Client: Which surface of the target does the binder cover?

Consultant: The target is 3-oxoacyl-ACP synthase from the Bacillus cereus group, possibly just one domain of it. The starting nanobody lays its CDR loops across a set of strands, while its framework meets a stretch near the target's N-terminus. Nothing here rests on affinity measurements: structures and outcomes alike are computed predictions.

Client: These are the sequences, each numbered sequentially rather than by an antibody scheme.

Target: MGINELIEEQTKIKRPILTPEEQEIIEKKIIDSYTSESEILLTYFEDGRLLTCYMTVVNMNSLKRSITCTDPYHNKIKINFKDIIHIQ

Starting nanobody: QVQLQESGGGLEQPGGSLRLSCATSGVTSGIHAIGWYRQAPGKQRELVATFIGEDLIVYADFVEGRFTISRDNAKNTVYLQMNGLRPEDTAVYYCHAVRADRALRPVYDYWGQGTQVTVSS

Co-folded model of the target and the binder:
């Protein structure tokens, strides 16, 4: 091995590509969360992995195509729009 | 908590087919995502296919239409139909679930023990 560790528990994927219809559903849910201050269950792509967390959208930046969310522990997380895979 | 039991692995020839099953038991409420990962010796575990929510299925690029994920909610079972098998599909296939419970807040991952798929060259 060329390094001191194998990262056996990491999962690596390419970012999923959503249909335009799926993207429209995500956009509507982002806006609804932002305007109603409602919590959503967000699945997003990060560093080759899919991550899922409860979030509230607290800012939308159309120019940078990103959102800022808070998690239940009050951390702020910036997520690029292209990395958002599913909202429930 | 969530228990996952894989079955259906085995030895196949190139071009052959296998169907993997993943039975879920224990606490099955709040399953947000459920699907399949695989790990070949000396390689990182990688996604094969997964359901996310009620309406999204994600396939890895290498699947190239050869595998199909499906489920039977009455049996609490998720399947992976694997067609056109290749030697590079040789790996341990793991069932993976993500459980989300708004009352508890943390989102948890669960893994099965895995089932070996071997495709001879």
């Amino acid at each position: 091995m060329g390094i001191n560790e194998l990262i056996e528990e990491q999962t690596k994927i390419k970012r999923p590509i959503l249909t335009p219809e799926e993207q429209e559903i995500i956009e509507k849910k982002i806006i609804d969360s932002y305007t109603s201050e409602s919590e959503i269950l967000l699945t997003y792509f990060e560093d080759g992995r899919l991550l899922t967390c409860y979030m509230t959208v607290v800012n939308m930046n159309s120019l940078k195509r990103s959102i800022t969310c808070t998690d239940p522990y009050h951390n702020k997380i910036k997520i690029n729009f292209k990395d958002i895979i599913h909202i429930q | 908590q969530v228990q996952l039991q894989e079955s259906g692995g085995g030895l196949e020839q190139p071009g052959g087919s296998l169907r993997l099953s993943c039975a879920t038991s224990g606490v099955t409420s709040g399953i947000h995502a459920i699907g399949w990962y695989r790990q070949a010796p000396g390689k990182q575990r990688e996604l094969v296919a997964t359901f996310i929510g009620e309406d999204l299925i994600v396939y890895a690029d290498f699947v190239e239409g050869r595998f199909t994920i499906s489920r039977d909610n009455a049996k609490n079972t998720v399947y992976l139909q694997m067609n056109g098998l290749r030697p590079e599909d040789t790996a341990v296939y793991y069932c993976h679930a993500v459980r989300a419970d708004r009352a508890l807040r943390p989102v948890y991952d669960y893994w099965g023990q895995g089932t070996q798929v071997t495709v001879s060259s």

Taking this nanobody as the parent sequence, what do I52R, L56T and R102Y do together?

Consultant: The variant is expected to be a much weaker binder. In the parent's CDR2, I52 rests against target T43 and H86, and L56 against I85 and H86. In CDR3, R102 forms a salt bridge with target E39, which tyrosine cannot do. The variant has no reliable placement, so the blame cannot be divided.

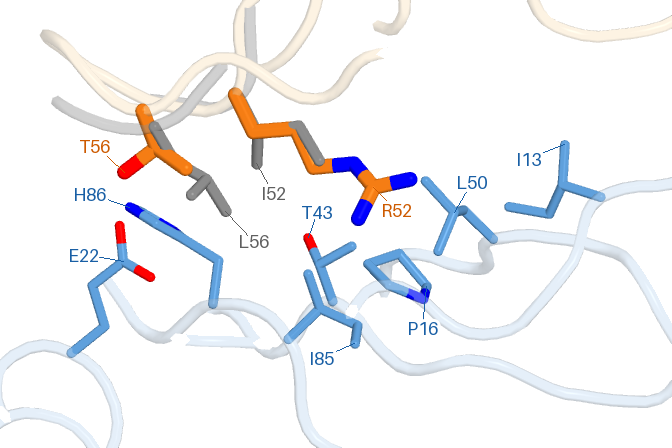
I52R and L56T overlaid on the parent's pose near target T43, I85 and H86, with old side chains gray, new ones orange and target residues blue. Only one of the repeated predictions is pictured each time, with dashes for its possible hydrogen bonds; only those that persist from model to model count as bonds in the text.

Client: And I52Q alone?

Consultant: The modelled interface deteriorates, and again the binding position is uncertain. Glutamine replaces a branched hydrocarbon with a flexible polar chain, which probably suits the spot beside target T43 and H86 less well.

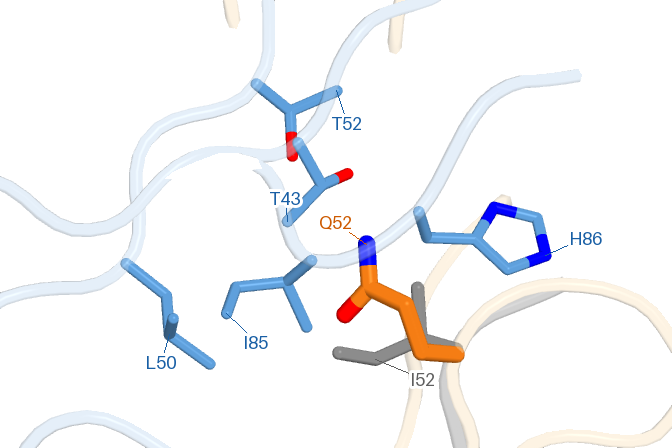
I52Q overlaid on the parent's pose near target T43 and H86.

Client: What about G53Y with A100V?

Consultant: This is expected to be a far weaker binder, with no dependable pose. The parent's G53 in CDR2 only grazes target H86 and Q88, while A100 in CDR3 fits against target L41 and Y54. Both mutations add bulk, so crowding at either site is plausible.

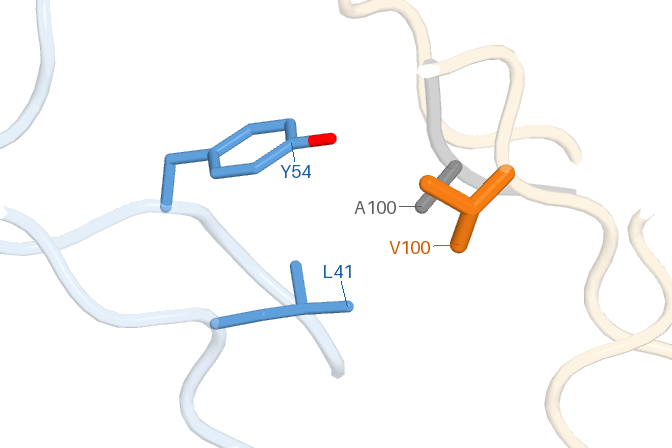
A100V with target L41 and Y54.

Client: How does L56R with R102I fare?

Consultant: The modelled interface deteriorates. R56 keeps contact with target H86 and trades I85 for a salt bridge to E22. I102, however, loses the salt bridge to target E39 and the backbone hydrogen bond to Y54, which it now merely brushes. The binder shifts, and the new charge pair apparently does not cover the losses.

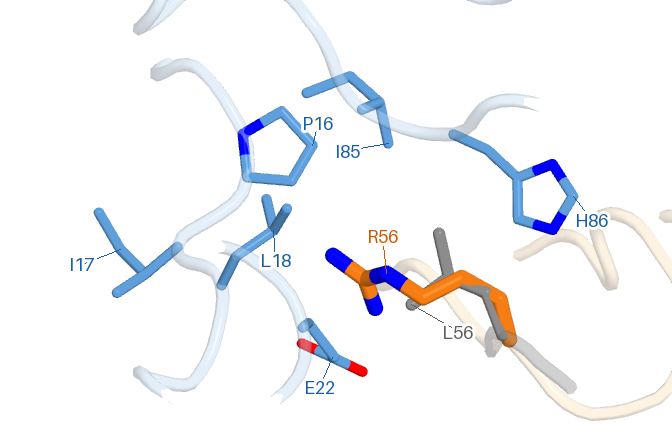
L56R with target E22, I85 and H86.

Client: Suppose we combine A33S, E54D and P106A.

Consultant: The modelled interface improves greatly, and this becomes the parent sequence. The contacts do not explain why. Binder positions 33 in CDR1 and 54 in CDR2 have no stable partner before or after, and 106 in CDR3 just moves its faint touch from target Y73 to Y54. Removing proline may let the loop settle, but no mutation can be singled out.

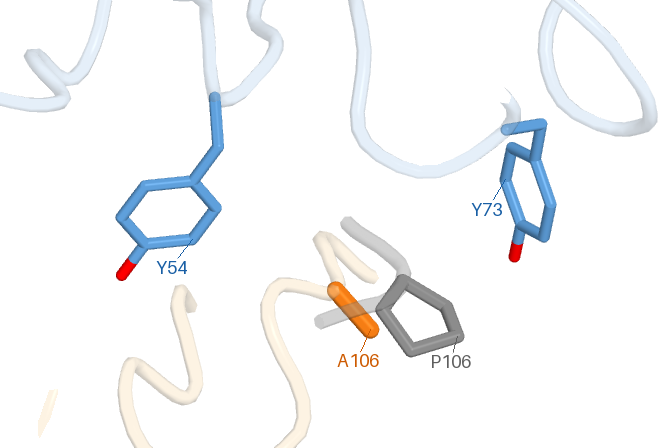
P106A with target Y54 and Y73.

Client: What happens with L56G and V107T?

Consultant: The variant is expected to be a stronger binder and takes over as the parent sequence. G56 gives up leucine's contacts with target I85 and H86. In CDR3, threonine keeps valine's shape and its fit against target T52 and Y54, while adding a hydrogen bond to the T52 backbone. The pose shifts: framework Y37 and L47 bond to the backbone of target L50 and G48 respectively, and binder H32 loses its hydrogen bonds. Either mutation could be responsible.

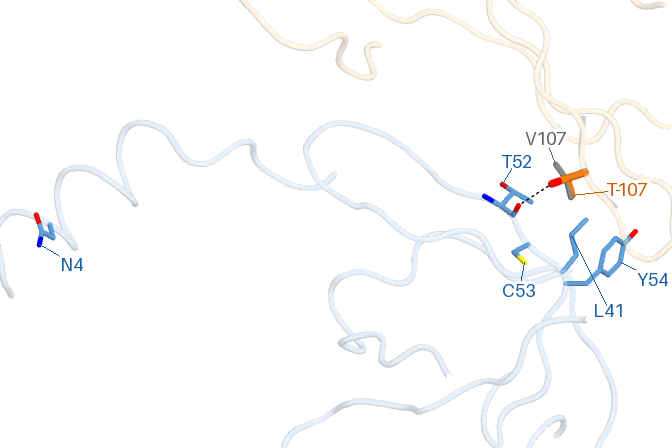
V107T with target L41, T52 and Y54.

Client: What does T107R do to that parent?

Consultant: The modelled interface deteriorates sharply. Arginine still bonds to the backbone of target T52 but loses contact with Y54, and new CDR2 hydrogen bonds do not compensate. The site seems to favor a compact side chain that reaches both residues.

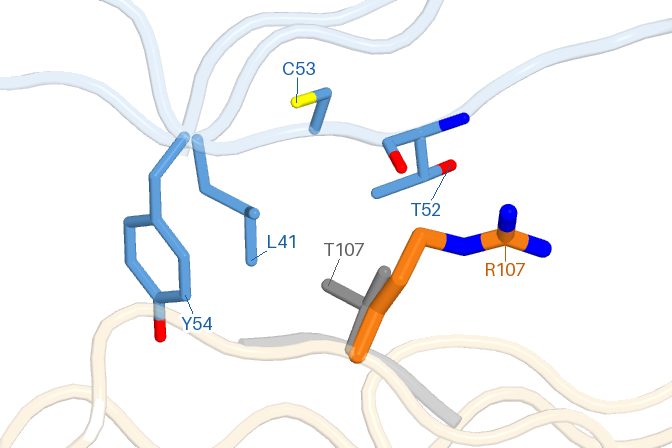
T107R with target T52 and Y54.

Client: And A100L with T107Y?

Consultant: A weaker binder is expected. L100 meets target L41 instead of Y54, while Y107 leaves T52 and Y54 for L51 and forfeits the hydrogen bond. The binder moves, and its Y37 lets go of target R49 and L50. The larger side chains may not fit the parent's arrangement.

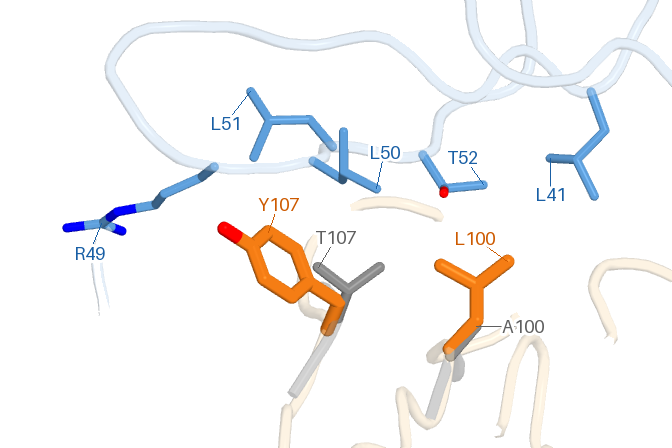
T107Y and A100L near target L41, L51 and T52, with the old binder overlaid on the new pose.

Client: How about I52T with A106V?

Consultant: Here the modelled interface deteriorates badly. The binder's shorter, more polar T52 still touches target H86 but no longer T43, while V106 stays at the fringe of target Y54 and Y73. Given I52Q, losing isoleucine is the likelier cause, though this variant does not isolate it.

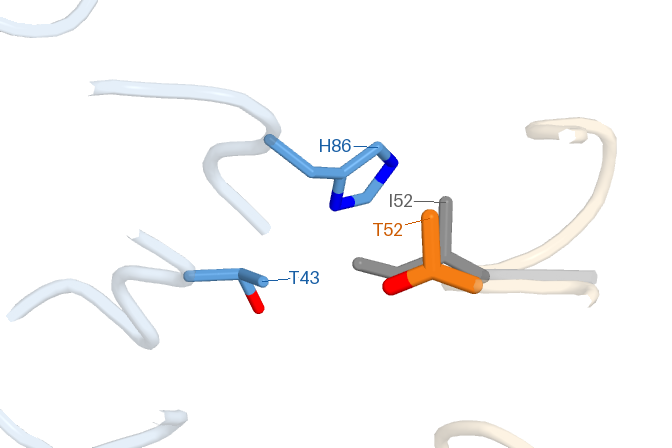
I52T with target T43 and H86.

Client: What comes of D54E with A106S?

Consultant: The modelled interface is essentially unchanged, so the parent sequence stays. Binder D54 has by now acquired a backbone hydrogen bond to target Q88, which E54 lacks. Binder H32 bonds to Q88 instead, perhaps offsetting the loss. Serine at 106, like alanine, only skims target Y54.

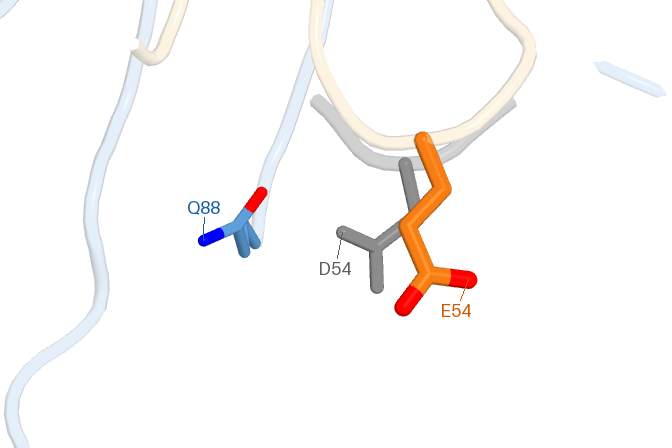
D54E with target Q88.

Client: Now consider G53P, Y59M and V98L.

Consultant: That combination is expected to be a weaker binder. P53 presses against target H86, M59 in CDR2 loses tyrosine's light touch on target P16 and I17, and L98 in CDR3 meets target T52 as valine does. The pose shifts, taking binder H32 off Q88. Proline may constrain CDR2 awkwardly, but the three effects are entangled.

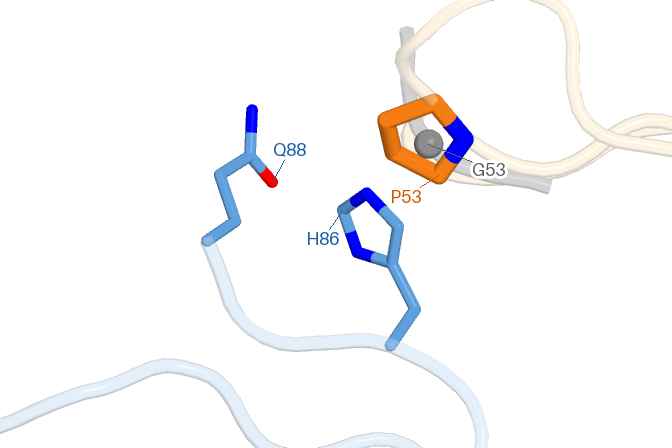
G53P near target H86 and Q88, with the old binder overlaid on the new pose.

Client: What does V98L do by itself?

Consultant: The modelled interface improves, making this the parent sequence. Leucine lies against the same target T52, and its longer reach may reseat the binder subtly. Binder I52 gains a backbone hydrogen bond to H86, D54 adds a side-chain bond to Q88, and L47 regains target I13, while the framework bonds to G48 and L50 go. The previous setback therefore probably involves G53P or Y59M.

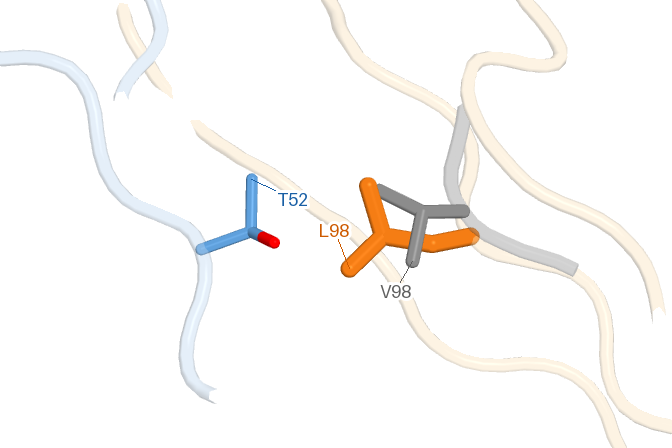
V98L with target T52.

Client: What about H32V, I52N and A106W?

Consultant: The variant is expected to be a much weaker binder and cannot be placed with confidence. Valine removes the CDR1 histidine ring lying against target L41 and Q88, asparagine makes the side chain beside H86 polar, and tryptophan adds bulk near Y54. Any of these could contribute.

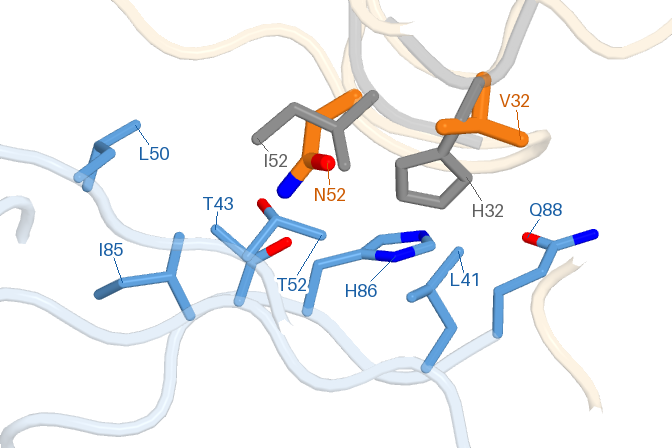
H32V and I52N overlaid on the parent's pose near target L41, H86 and Q88.

Client: And L98R with D101T?

Consultant: The modelled interface deteriorates heavily. R98 still meets target T52 and adds hydrogen bonds to it and to the L50 backbone, while CDR3 position 101 remains marginal to target Y54. New salt bridges appear elsewhere, but framework A60 and F62 lose target I13. That loss, or the cost of partly burying a charge, may outweigh the polar gains.

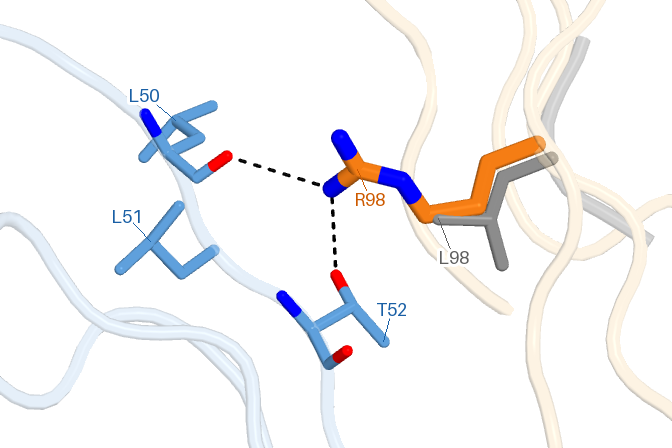
L98R with target L50 and T52.

Client: How do D54E and D55H fare together?

Consultant: They are expected to give a weaker binder. In the parent's CDR2, D54 hydrogen-bonds to target Q88 and D55 to H86. Neither replacement holds a partner, and binder I52 loses its backbone bond to H86. D54E with A106S is neutral in an earlier parent, so the cost may come from D55H, or from D54 now having more to lose.

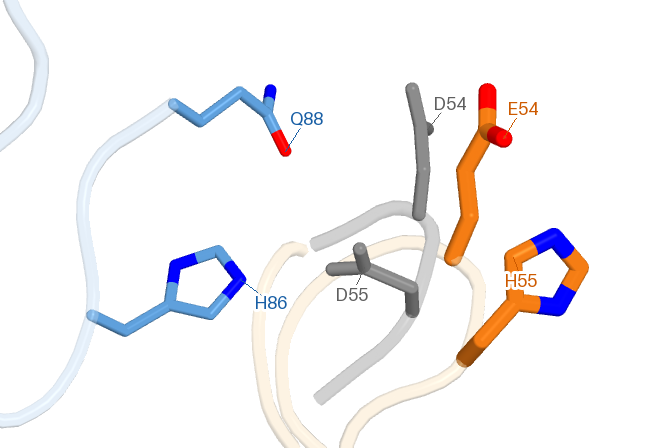
D54E and D55H with target H86 and Q88.

Client: What about just D54G?

Consultant: The modelled interface deteriorates. Glycine keeps none of aspartate's bonding to target Q88, and binder I52 and D55 also lose their hydrogen bonds to H86. In this parent, the aspartate appears to help hold the surrounding loop in place.

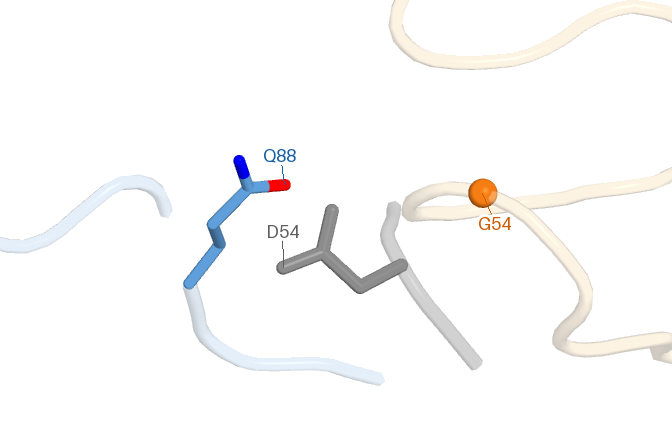
D54G with target Q88.

Client: And D55E with V58Y?

Consultant: Expect a far weaker binder. E55 keeps the charge but loses the hydrogen bond to target H86, suggesting that length matters. In CDR2, Y58 meets target I85 instead of valine's P16 and L50, and framework A60 and F62 come away from I13. The two contributions cannot be separated.

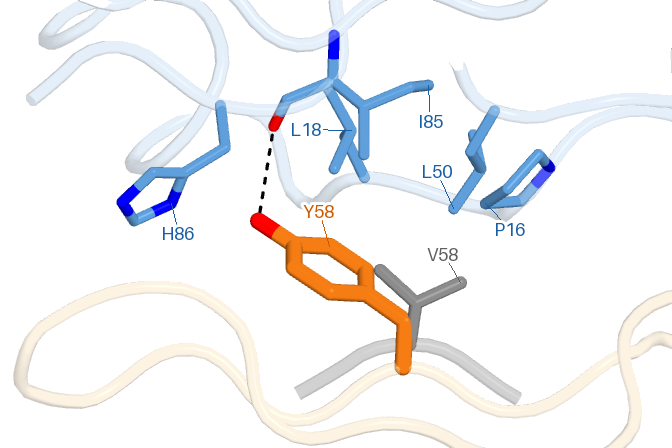
V58Y with target P16, L50 and I85.

Client: Which design comes out best overall?

Consultant: The one carrying A33S, E54D, L56G, V98L, P106A and V107T. It is expected to be a much stronger binder than the starting nanobody, and its interface is confidently modelled.

Final nanobody: QVQLQESGGGLEQPGGSLRLSCATSGVTSGIHSIGWYRQAPGKQRELVATFIGDDGIVYADFVEGRFTISRDNAKNTVYLQMNGLRPEDTAVYYCHALRADRALRATYDYWGQGTQVTVSS

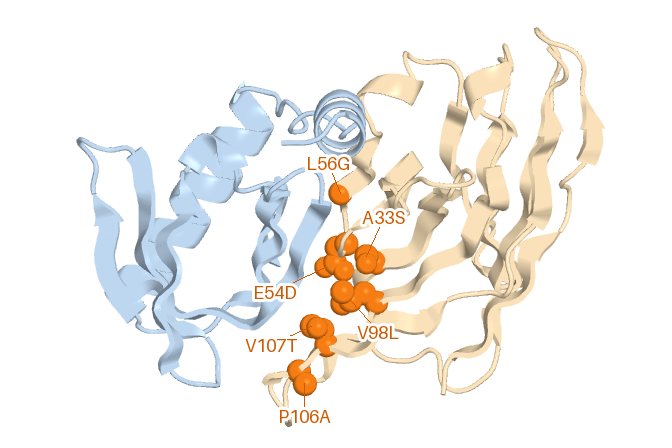
The whole final complex, with the target pale blue, the binder pale orange and side chains that differ from the start as orange spheres.

Client: So what does this target want from a binder?

Consultant: At target H86 and Q88, the predictions favor isoleucine at binder position 52 and short hydrogen-bonding aspartates at 54 and 55, with H32 lying against L41 and Q88. Along target T52 and Y54, they favor leucine at 98, small alanine at 100 and compact threonine at 107. Binder R102 contacts Y54, and R105 supplies the positive charge for target E39. Nonpolar L47, V58, A60 and F62 cover the patch formed by target I13, P16 and L50, with binder D61 bonding to the K14 backbone.

They disfavor polar replacements at binder 52, arginine at 107 and glycine at 54. Larger residues at 53, 58 or 100 and arginine at 98 also look risky, though these appear only alongside other mutations. An extra hydrogen bond or salt bridge is no guarantee of a better predicted interface when the existing fit is disturbed.